# Design review: a minibinder against a Corallococcus PpiC domain-containing protein

The starting design is a helical minibinder of 90 residues, set against a PpiC domain-containing protein from Corallococcus. Every structure and outcome here is computed, and none rests on a binding measurement.

Target sequence, possibly one domain of the protein: MLFQEATRRGIPQDAEIRRQVRELEERLSIQALLAQEEKAAPAPTEAEARAFYEGHLERFAQPERLRLARAWVMVPPGSARPAWEQARQRAESLRKRLLAGEPVAKVAAAGDGPERARGGEWGLLARGEFGNPELEKAALALNRPGAVSAVVEDATGVGVLVLQERRPARVPPFEEVREAVAGQMAPGAQRRVFEQLLTRLRAASSVQLGDGTGSPAGTPDKKP

Starting design: MDFFELYAKIDEAFFRLRERLRTATSYREVRRLVRRFFRRVRRWIRESRSGMRRREWVIYLFSGYEFYWIFRVFERFGDPELFFDFILRL

In silico complex, binder last:
């Protein structure tokens, strides 16, 4: 109904509407063309993938990671100090139960963090992945499976961390990561497809204009 | 849906996303998975009537490790700007 009225008023023919439609059509057409060309492009050979892997080992290195569980008391944003104080008291109680040897899954169930549905499993995290310095410091101080942190706090609440496993750093051999290597080569391949398409289009335009004075402008700028 | 229920849905969806991203082998798959995740989060926030404004939800979630972890994934593929594009659309 509203679109039919806009049409009766000639609004779809407005210069601004026509401009935006043209811009969208151009963007979608270019995206479709590049997808077409990318689909036709050959995958990297194993030799190319292995060379990329060997030249970029740091991208495939796996840092040391800590598998952590937590027992967490949530505190909604904007809560006043008494709510935070109550949450800390609850967290201290959960910590005492962990130190007394209760299983982390049982203690986490007494909290109200979402990880309680996963037996307290919080994540497999490396240095730099904690998002909070206090949590990172507490986690990295845990030195053996079963170790329990002091009560710690972040923007979401208060609780304790439990170290479940320490996974050492390693560089996986190429055979373990060959698909990931190919996947990381894909952005470069997409750029290559785009550049090859431009080269072909310039060559075609030059042939089409070979007898005339048409002078194609420079290459579209594609910055990293 | 109250605050805790909404947060639990987002956290579970992020936990599953993280596990799938550990084994994803192509950037196209990563983009698809992350785009779907943010669409679901945006829908749930809109539908929750939690009393918390959308901007506050973005700040709250962005200060957690979840969004930082997703940022690191896009950084690994050389396209960190796409992550910010997803955040701005929340």
């Amino acid at each position: 109904m509203l679109f039919q009225e806009a049409t009766r008023r000639g609004i779809p023919q407005d210069a601004e509407i026509r401009r935006q439609v043209r811009e969208l059509e151009e963007r979608l057409s270019i995206q479709a063309l590049l997808a077409q060309e990318e689909k036709a492009a050959p995958a990297p050979t194993e030799a190319e993938a292995r060379a990329f892997y060997e030249g970029h080992l740091e991208r495939f290195a796996q840092p040391e990671r800590l598998r952590l569980a937590r027992a967490w008391v949530m505190v909604p944003p904007g809560s006043a100090r008494p709510a935070w104080e109550q949450a800390r008291q609850r967290a201290e109680s959960l910590r005492k139960r962990l130190l007394a040897g209760e299983p982390v899954a049982k203690v986490a169930a007494a909290g109200d963090g979402p990880e309680r549905a996963r037996g307290g499993e919080w994540g497999l995290l490396a240095r730099g992945e904690f998002g909070n310095p206090e949590l990172e410091k507490a986690a990295l101080a845990l030195n053996r499976p079963g170790a329990v942190s002091a009560v710690v706090e972040d923007a979401t609440g208060v609780g304790v961390l439990v170290l479940q496993e320490r996974r050492p750093a390693r560089v996986p051999p190429f055979e373990e990561v060959r698909e990931a290597v190919a996947g990381q080569m894909a952005p470069g391949a997409q750029r290559r497809v785009f550049e090859q398409l431009l080269t072909r289009l310039r060559a075609a335009s030059s042939v089409q204009l070979g007898d005339g004075t048409g002078s194609p402008a420079g290459t579209p700028d594609k910055k990293p | 849906m109250d605050f805790f229920e909404l947060y639990a849905k987002i956290d579970e969806a992020f936990f599953r996303l993280r596990e799938r991203l550990r084994t994803a082998t192509s950037y196209r798959e990563v983009r698809r998975l992350v785009r779907r995740f943010f669409r679901r989060v945006r829908r749930w926030i809109r539908e929750s009537r939690s009393g918390m404004r959308r901007r506050e939800w973005v700040i709250y979630l962005f200060s957690g490790y979840e969004f930082y972890w997703i940022f690191r994934v896009f950084e690994r593929f050389g396209d960190p700007e796409l992550f910010f594009d997803f955040i701005l659309r929340l």

Binder helix 1 supplies much of the interface. Its F3, F4 and Y7 cover a nonpolar patch formed by target M74, P76, P77 and P114. Binder D11 and E12 form salt bridges with target R118, while binder F15 lies against target R118 and E121. Further along, binder R18 and R22 hydrogen-bond to the backbone of a target strand at W122 and L124. Outside that helix, binder M52 and Y60 meet target P77, and binder Y65, Y68 and W69 gather around target E129 and F130.

All substitutions are in the binder. Each trial is made on, and compared with, the current lead, which at first is the starting design.

## The end of helix 1 and the periphery

Trial 1 makes R22F in helix 1, where the arginine rests on target L124 and hydrogen-bonds to its backbone. The way I see it, R22F is a non-event for predicted binding, and it is not kept. The phenylalanine lies against target R65 and L124, and binder F3 loses touch with target P76. New packing may roughly repay the lost hydrogen bond.

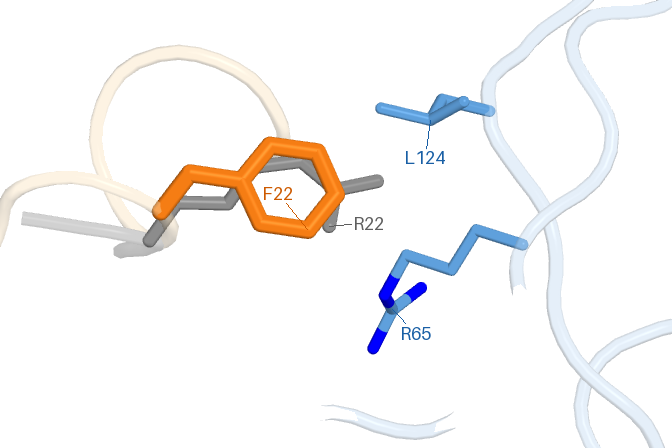
R22F beside target R65 and L124, with the old side chain in gray, the new one in orange and target residues in blue. Here and below, any dashes link polar atoms that lie close in one sampled model; the text goes by what most predictions agree on, which may be fewer bonds.

Trial 2 combines T25V, S63A and F77M. Loop residue T25 sits against target E179, S63 in helix 3 grazes target G131 and A155, and F77 in helix 4 grazes target G183 and Q184. The variant is predicted to bind about as well, so the current lead stays. V25 retains the contact and adds a backbone-to-backbone hydrogen bond with target A180, A63 brushes target A155, and M77 has no lasting contact. Small gains and losses may cancel.

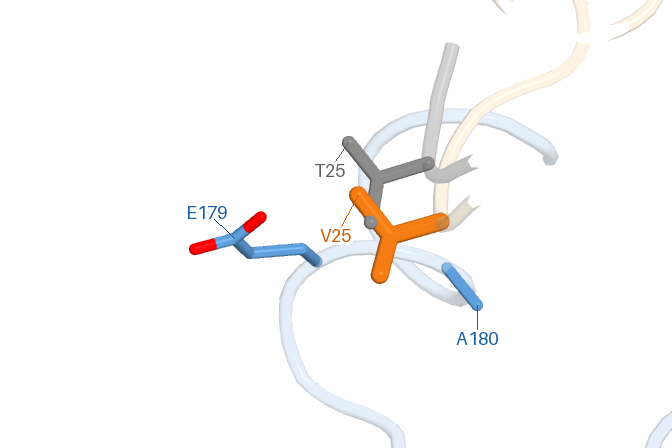
T25V with target E179 and A180.

Trial 3 makes D85R in helix 5, at a position with no stable hold on the target. Checked in silico, it looks like a wash and is set aside. The arginine finds no partner either, which probably explains why the charge reversal matters so little.

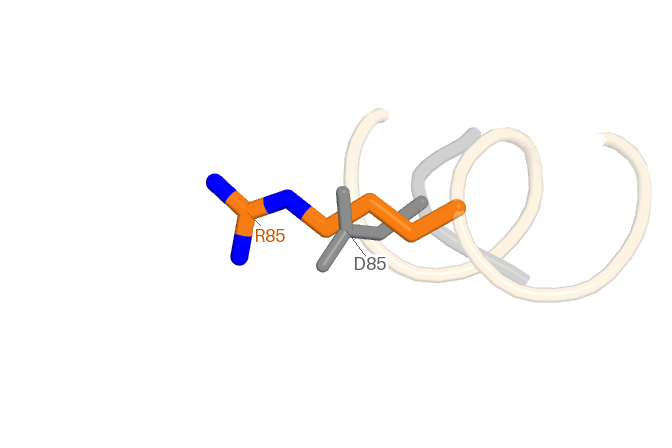
D85R, with no target residue near enough to draw.

Trial 4 makes R31E in helix 2, replacing an arginine that has no consistent target contact. Relative to the current lead, R31E makes the modelled interaction neither stronger nor weaker, and it is dropped. The glutamate is equally unengaged, suggesting that this position lies outside the working interface.

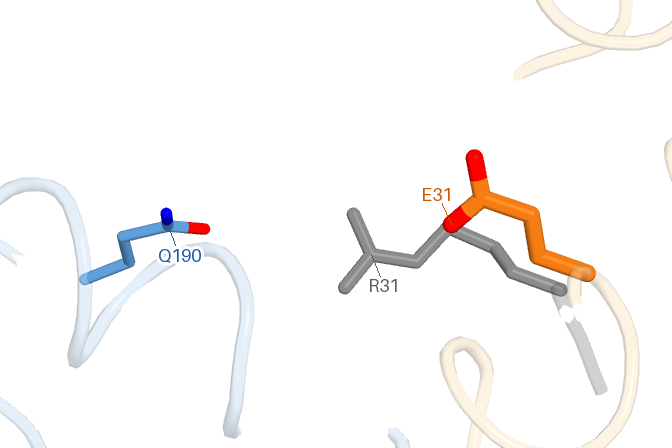
R31E with target Q190.

## Contacts with target R118 and E179

Trial 5 makes E12L in helix 1, replacing a glutamate that forms a salt bridge with target R118. As I read the prediction, E12L is a loss for binding, and E12 stays. The variant cannot be placed reliably on the target, so its contacts are unknown. Leucine cannot pair with arginine's positive charge, which makes the missing salt bridge the likely cause.

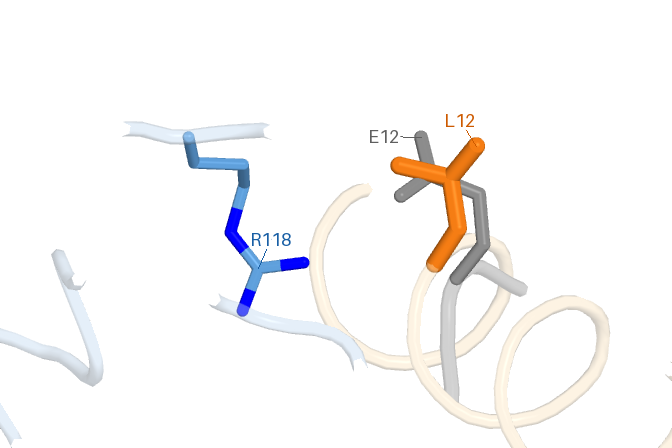
E12L with target R118.

Trial 6 makes T25R in the loop after helix 1, where the threonine leans on target E179. The T25R variant is expected to bind about as well and is not adopted. Despite their opposite charges, the arginine only skims target E179. A long, flexible side chain at the rim may have little to gain from settling into a salt bridge.

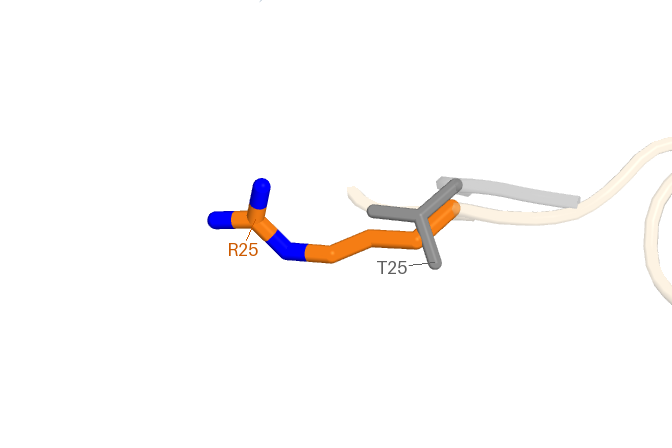
T25R, with the old binder laid onto the new pose and no target residue near enough to draw.

## The target's F130 loop and M74 patch

Trial 7 pairs Y60R with Y65S. Y60 in helix 3 contacts target P77 and T156. Y65, in the following loop, lies against target W122, L125 and F130 and hydrogen-bonds to the W122 backbone. In silico the pair looks like a wash, leaving the current lead in place.

The binder shifts: R60 keeps target P77 and hydrogen-bonds to the backbone of target A155, while S65 retains only target F130. Binder Y7 gains target T156, and binder F3 loses target P76. Either the new contacts compensate, or these tyrosines contribute less than their size suggests.

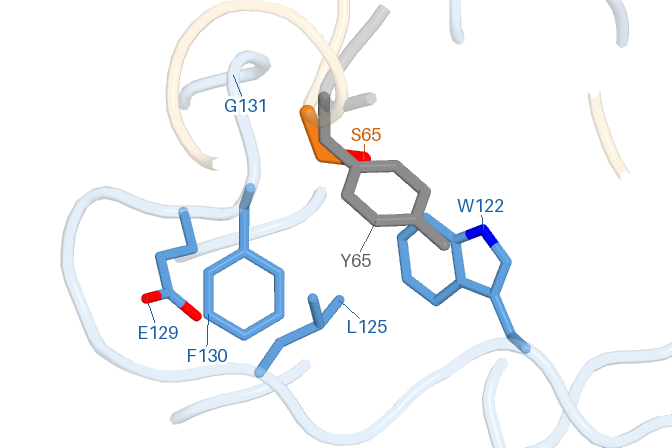
Y65S with target W122, L125, E129, F130 and G131.

Trial 8 combines Y27W in helix 2, where the tyrosine has no regular target partner, with Y68H in helix 4, where it rests on target E129. Against the current lead, the computed interaction is neither stronger nor weaker, and neither substitution is kept. The pose moves, H68 settles on target G131, and W27 remains unengaged. The smaller ring may simply exchange one loop contact for another.

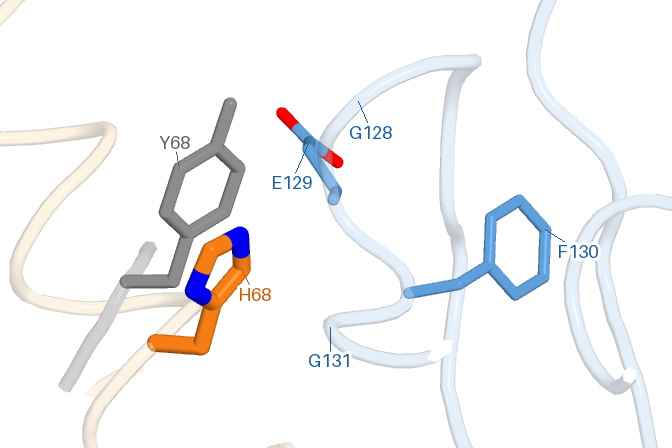
Y68H with target G128, E129, F130 and G131.

Trial 9 makes F4Y, R72K and R76K. F4 in helix 1 covers target M74 and P76. In helix 4, R72 lightly touches target G128 and E129, and R76 does the same at target Q184. The way I see it, the set is a predicted gain for binding, and it becomes the current lead.

Y4 keeps the same partners, K72 grazes target G128, and K76 has no persistent contact. The binder repositions so that F3 and Y60 both reach target M74, and Y60 hydrogen-bonds to the backbone of target T156. Better seating on this patch is a plausible reason, though no single substitution can be credited.

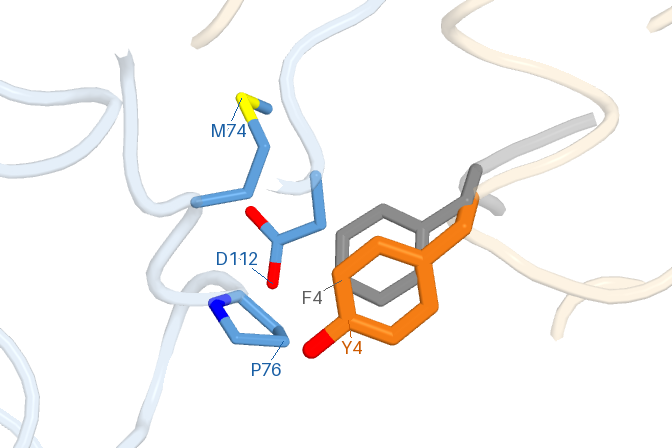
F4Y with target M74, P76 and D112.

Trial 10 makes F3N, F15R and Y65V. In helix 1, F3 covers target M74, P76 and P77, and F15 lies on target R118 and E121. Loop residue Y65 now contacts target W122 and L125. The variant is predicted to bind far worse and is discarded. No dependable pose emerges. Removing aromatic surface at several sites could be responsible, as could placing a positive charge beside target R118, but the effects cannot be separated.

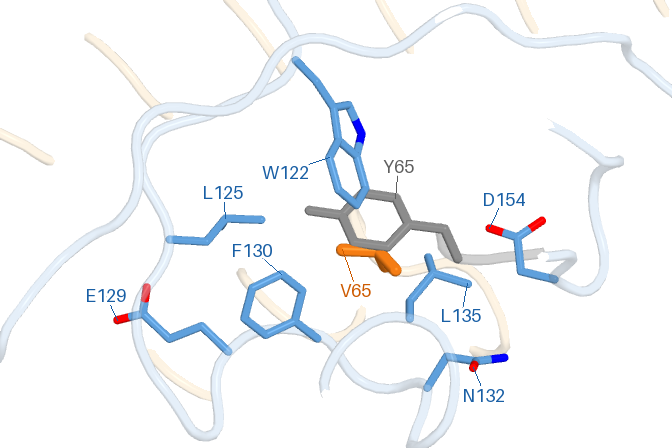
Y65V with nearby target residues including W122, L125, E129 and F130.

Trial 11 makes Y65G alone, removing the loop side chain that lies on target W122 and L125. Checked in silico, it looks like an upgrade and is carried forward. G65 only brushes target F130, so direct contacts do not explain the gain. Glycine can adopt backbone angles that are costly for other residues, and it may ease the turn between helices 3 and 4.

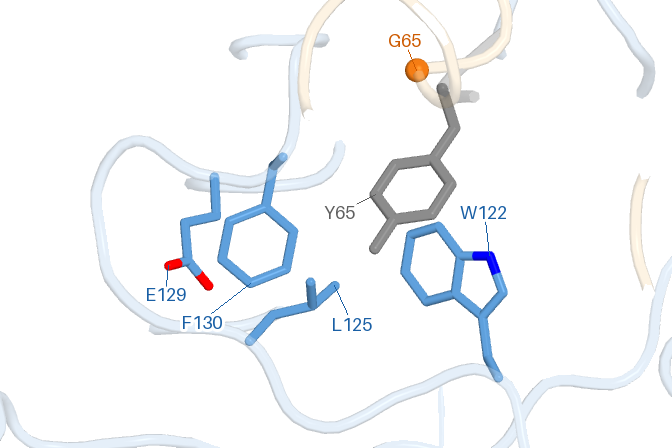
Y65G with target W122, L125, E129 and F130.

## Around target P114 and W122

Trial 12 makes A8S and D11R in helix 1. A8 grazes target P114, while D11 rests on that proline and forms a salt bridge with target R118. Relative to the current lead, the pair makes the predicted interaction far weaker and is rejected.

S8 still grazes target P114. R11 keeps the proline contact and hydrogen-bonds to the backbone of target W122, but the salt bridge is gone. Binder F15 loses target E121, and binder Y68 gains target G128. Charge reversal beside target R118 is the likeliest cause, although A8S may contribute.

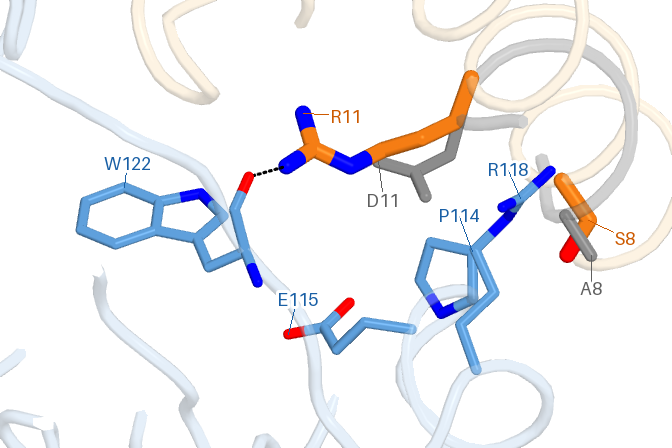
D11R and A8S with target P114, E115, R118 and W122.

Trial 13 makes G65A, adding a methyl group where the loop glycine just reaches target F130. I read G65A as a large loss for predicted binding, so the glycine stays. The alanine makes only glancing contact with target W122, E129, F130 and G131. Size alone is a poor explanation, since earlier designs accommodate tyrosine and serine here. More plausibly, the loop as now arranged depends on a conformation or close approach that suits glycine.

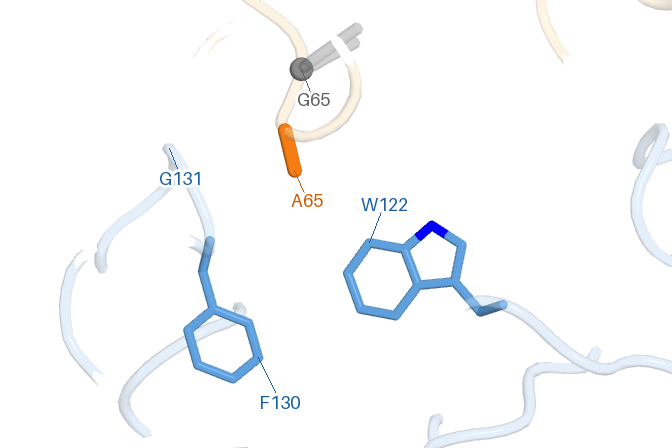
G65A with target W122, F130 and G131.

## Helices 3 and 4 and the surface around target T156

Trial 14 pairs S63A in helix 3, where the serine skims target A155, with G78D, in a loop position that has no settled target contact. The variant is predicted to bind better and becomes the current lead. A63 lightly touches target D154, A155 and T156, and D78 finds no partner, so the contacts explain little. Alanine may stabilize the helix, or aspartate may suit the loop. S63A also appears in the neutral trial 2, which cautions against crediting it alone.

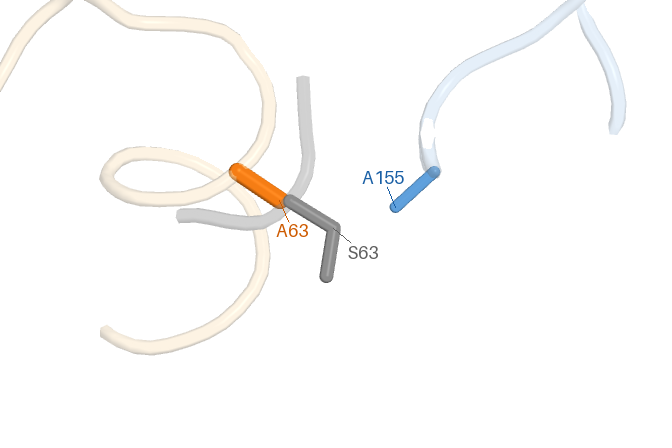
S63A with target A155.

Trial 15 makes Y4M, Y60F and F77Y. Y4 in helix 1 covers target M74 and P76. Y60 in helix 3 contacts target M74, P77 and T156 and hydrogen-bonds to the T156 backbone, while F77 in helix 4 has no firm contact. In silico this looks like an upgrade, and all three are retained.

M4 lies against target M74 and D112, and F60 keeps its packing without the hydrogen bond. Y77 meets target Q184, and binder Y27 gains target P187. The wider footprint may account for the gain, and the hydroxyl at position 60 appears dispensable in this combination.

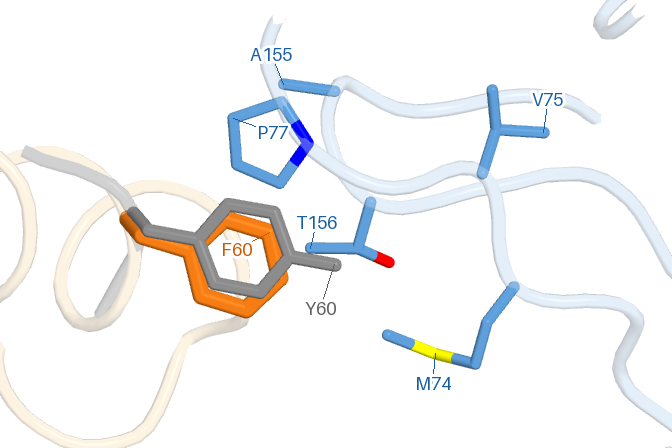
Y60F with target M74, V75, P77, A155 and T156.

## Helix 1 along target R118 to L124

Trial 16 combines D11E and R22F in helix 1. D11 contacts target P114 and pairs with target R118, while R22 now rests on target L124 without its original hydrogen bond. Relative to the current lead, the pair makes the computed interaction stronger, and both are kept.

E11 preserves the aspartate's contacts, and F22 lies against target R65 and L124. Binder F15 gains target W122, and binder W69 gains a hydrogen bond to target E129. Since R22F alone is neutral in trial 1, the longer acid may be improving the fit, or phenylalanine may help now that it displaces no hydrogen bond.

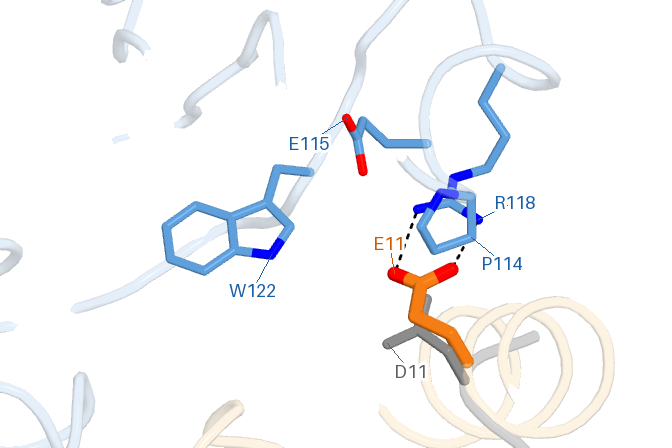
D11E with target P114, E115, R118 and W122.

Trial 17 makes F15D and M52Y. F15 in helix 1 spans target R118, E121 and W122, and loop residue M52 sits on target P77. To my eye, the pair is a large predicted loss for binding, and the current lead stands. The variant has no trustworthy pose. Aspartate removes a broad ring and brings negative charge near target E121, a likely penalty, but the bulkier residue at position 52 could also interfere.

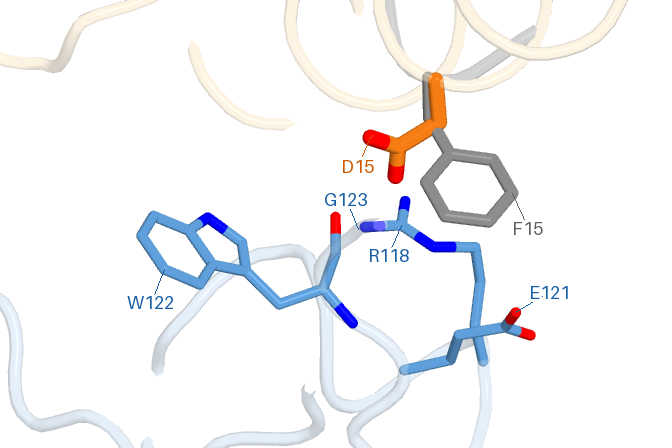
F15D with target R118, E121, W122 and G123, the variant laid onto the earlier design's pose.

Trial 18 makes E11D, F15Q and Y68A. E11 engages target P114 and R118, and F15 covers target R118, E121 and W122. Y68 in helix 4 lies along target E129, F130 and G131 and hydrogen-bonds to the backbone of target G128. The variant is predicted to bind far worse and is not kept.

D11 retains its partners, but Q15 holds only target R118, and A68 scarcely reaches target E129 and G131. Binder E12 loses its salt bridge, and binder F22 comes away from target R65 and L124. Losing both rings probably loosens the wider interface, though the shorter acid may share the blame.

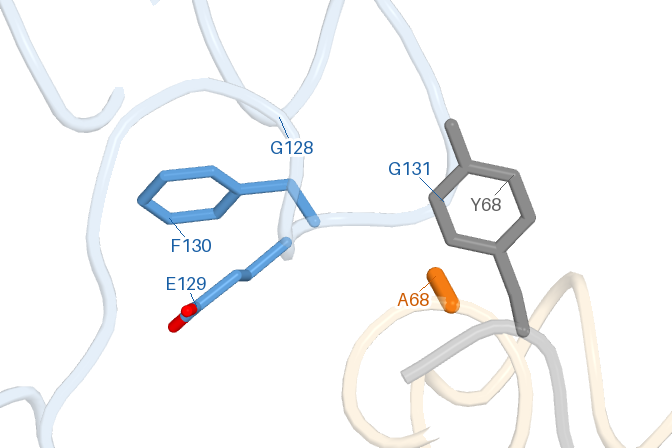
Y68A with target G128, E129, F130 and G131.

## The whole interface

The best design is the one from trial 16, which is predicted to bind far better than the start and has a confidently modelled interface. Relative to the starting sequence, it carries F4M, D11E, R22F, Y60F, S63A, Y65G, R72K, R76K, F77Y and G78D.

Final design: MDFMELYAKIEEAFFRLRERLFTATSYREVRRLVRRFFRRVRRWIRESRSGMRRREWVIFLFAGGEFYWIFKVFEKYDDPELFFDFILRL

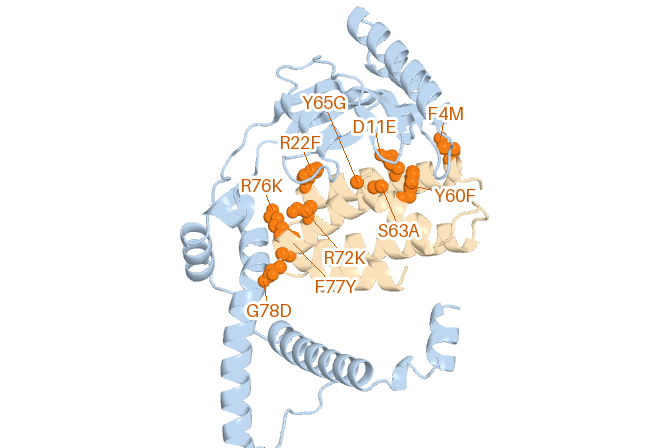
The final complex, with the target in pale blue, the binder in pale orange and side chains that differ from the start as orange spheres.

The predictions favor a helix that offers acids at binder positions 11 and 12 to target R118, with an aromatic ring at 15 across target R118, E121 and W122. The case for E12 rests on a single substitution. Every variant lacking F15 fares far worse, though each carries other changes. Binder R18 and F22 extend this face, through a hydrogen bond to the target W122 backbone and packing against target R65 and L124.

Over target M74 and the nearby prolines, the favored design uses largely nonpolar side chains: F3, M4, Y7, M52 and F60. At the target loop from G128 to G131, the predictions favor glycine at binder position 65, beside Y68 and W69, whose rings both pack and hydrogen-bond. Binder T25 and Y77 add rim contacts with target E179 and Q184, while charge reversals at binder positions 31 and 85 offer no predicted benefit.

The predictions argue against removing either acid facing target R118, bringing positive charge next to it, trading the central aromatic rings for small or polar side chains, and replacing binder G65, even with alanine.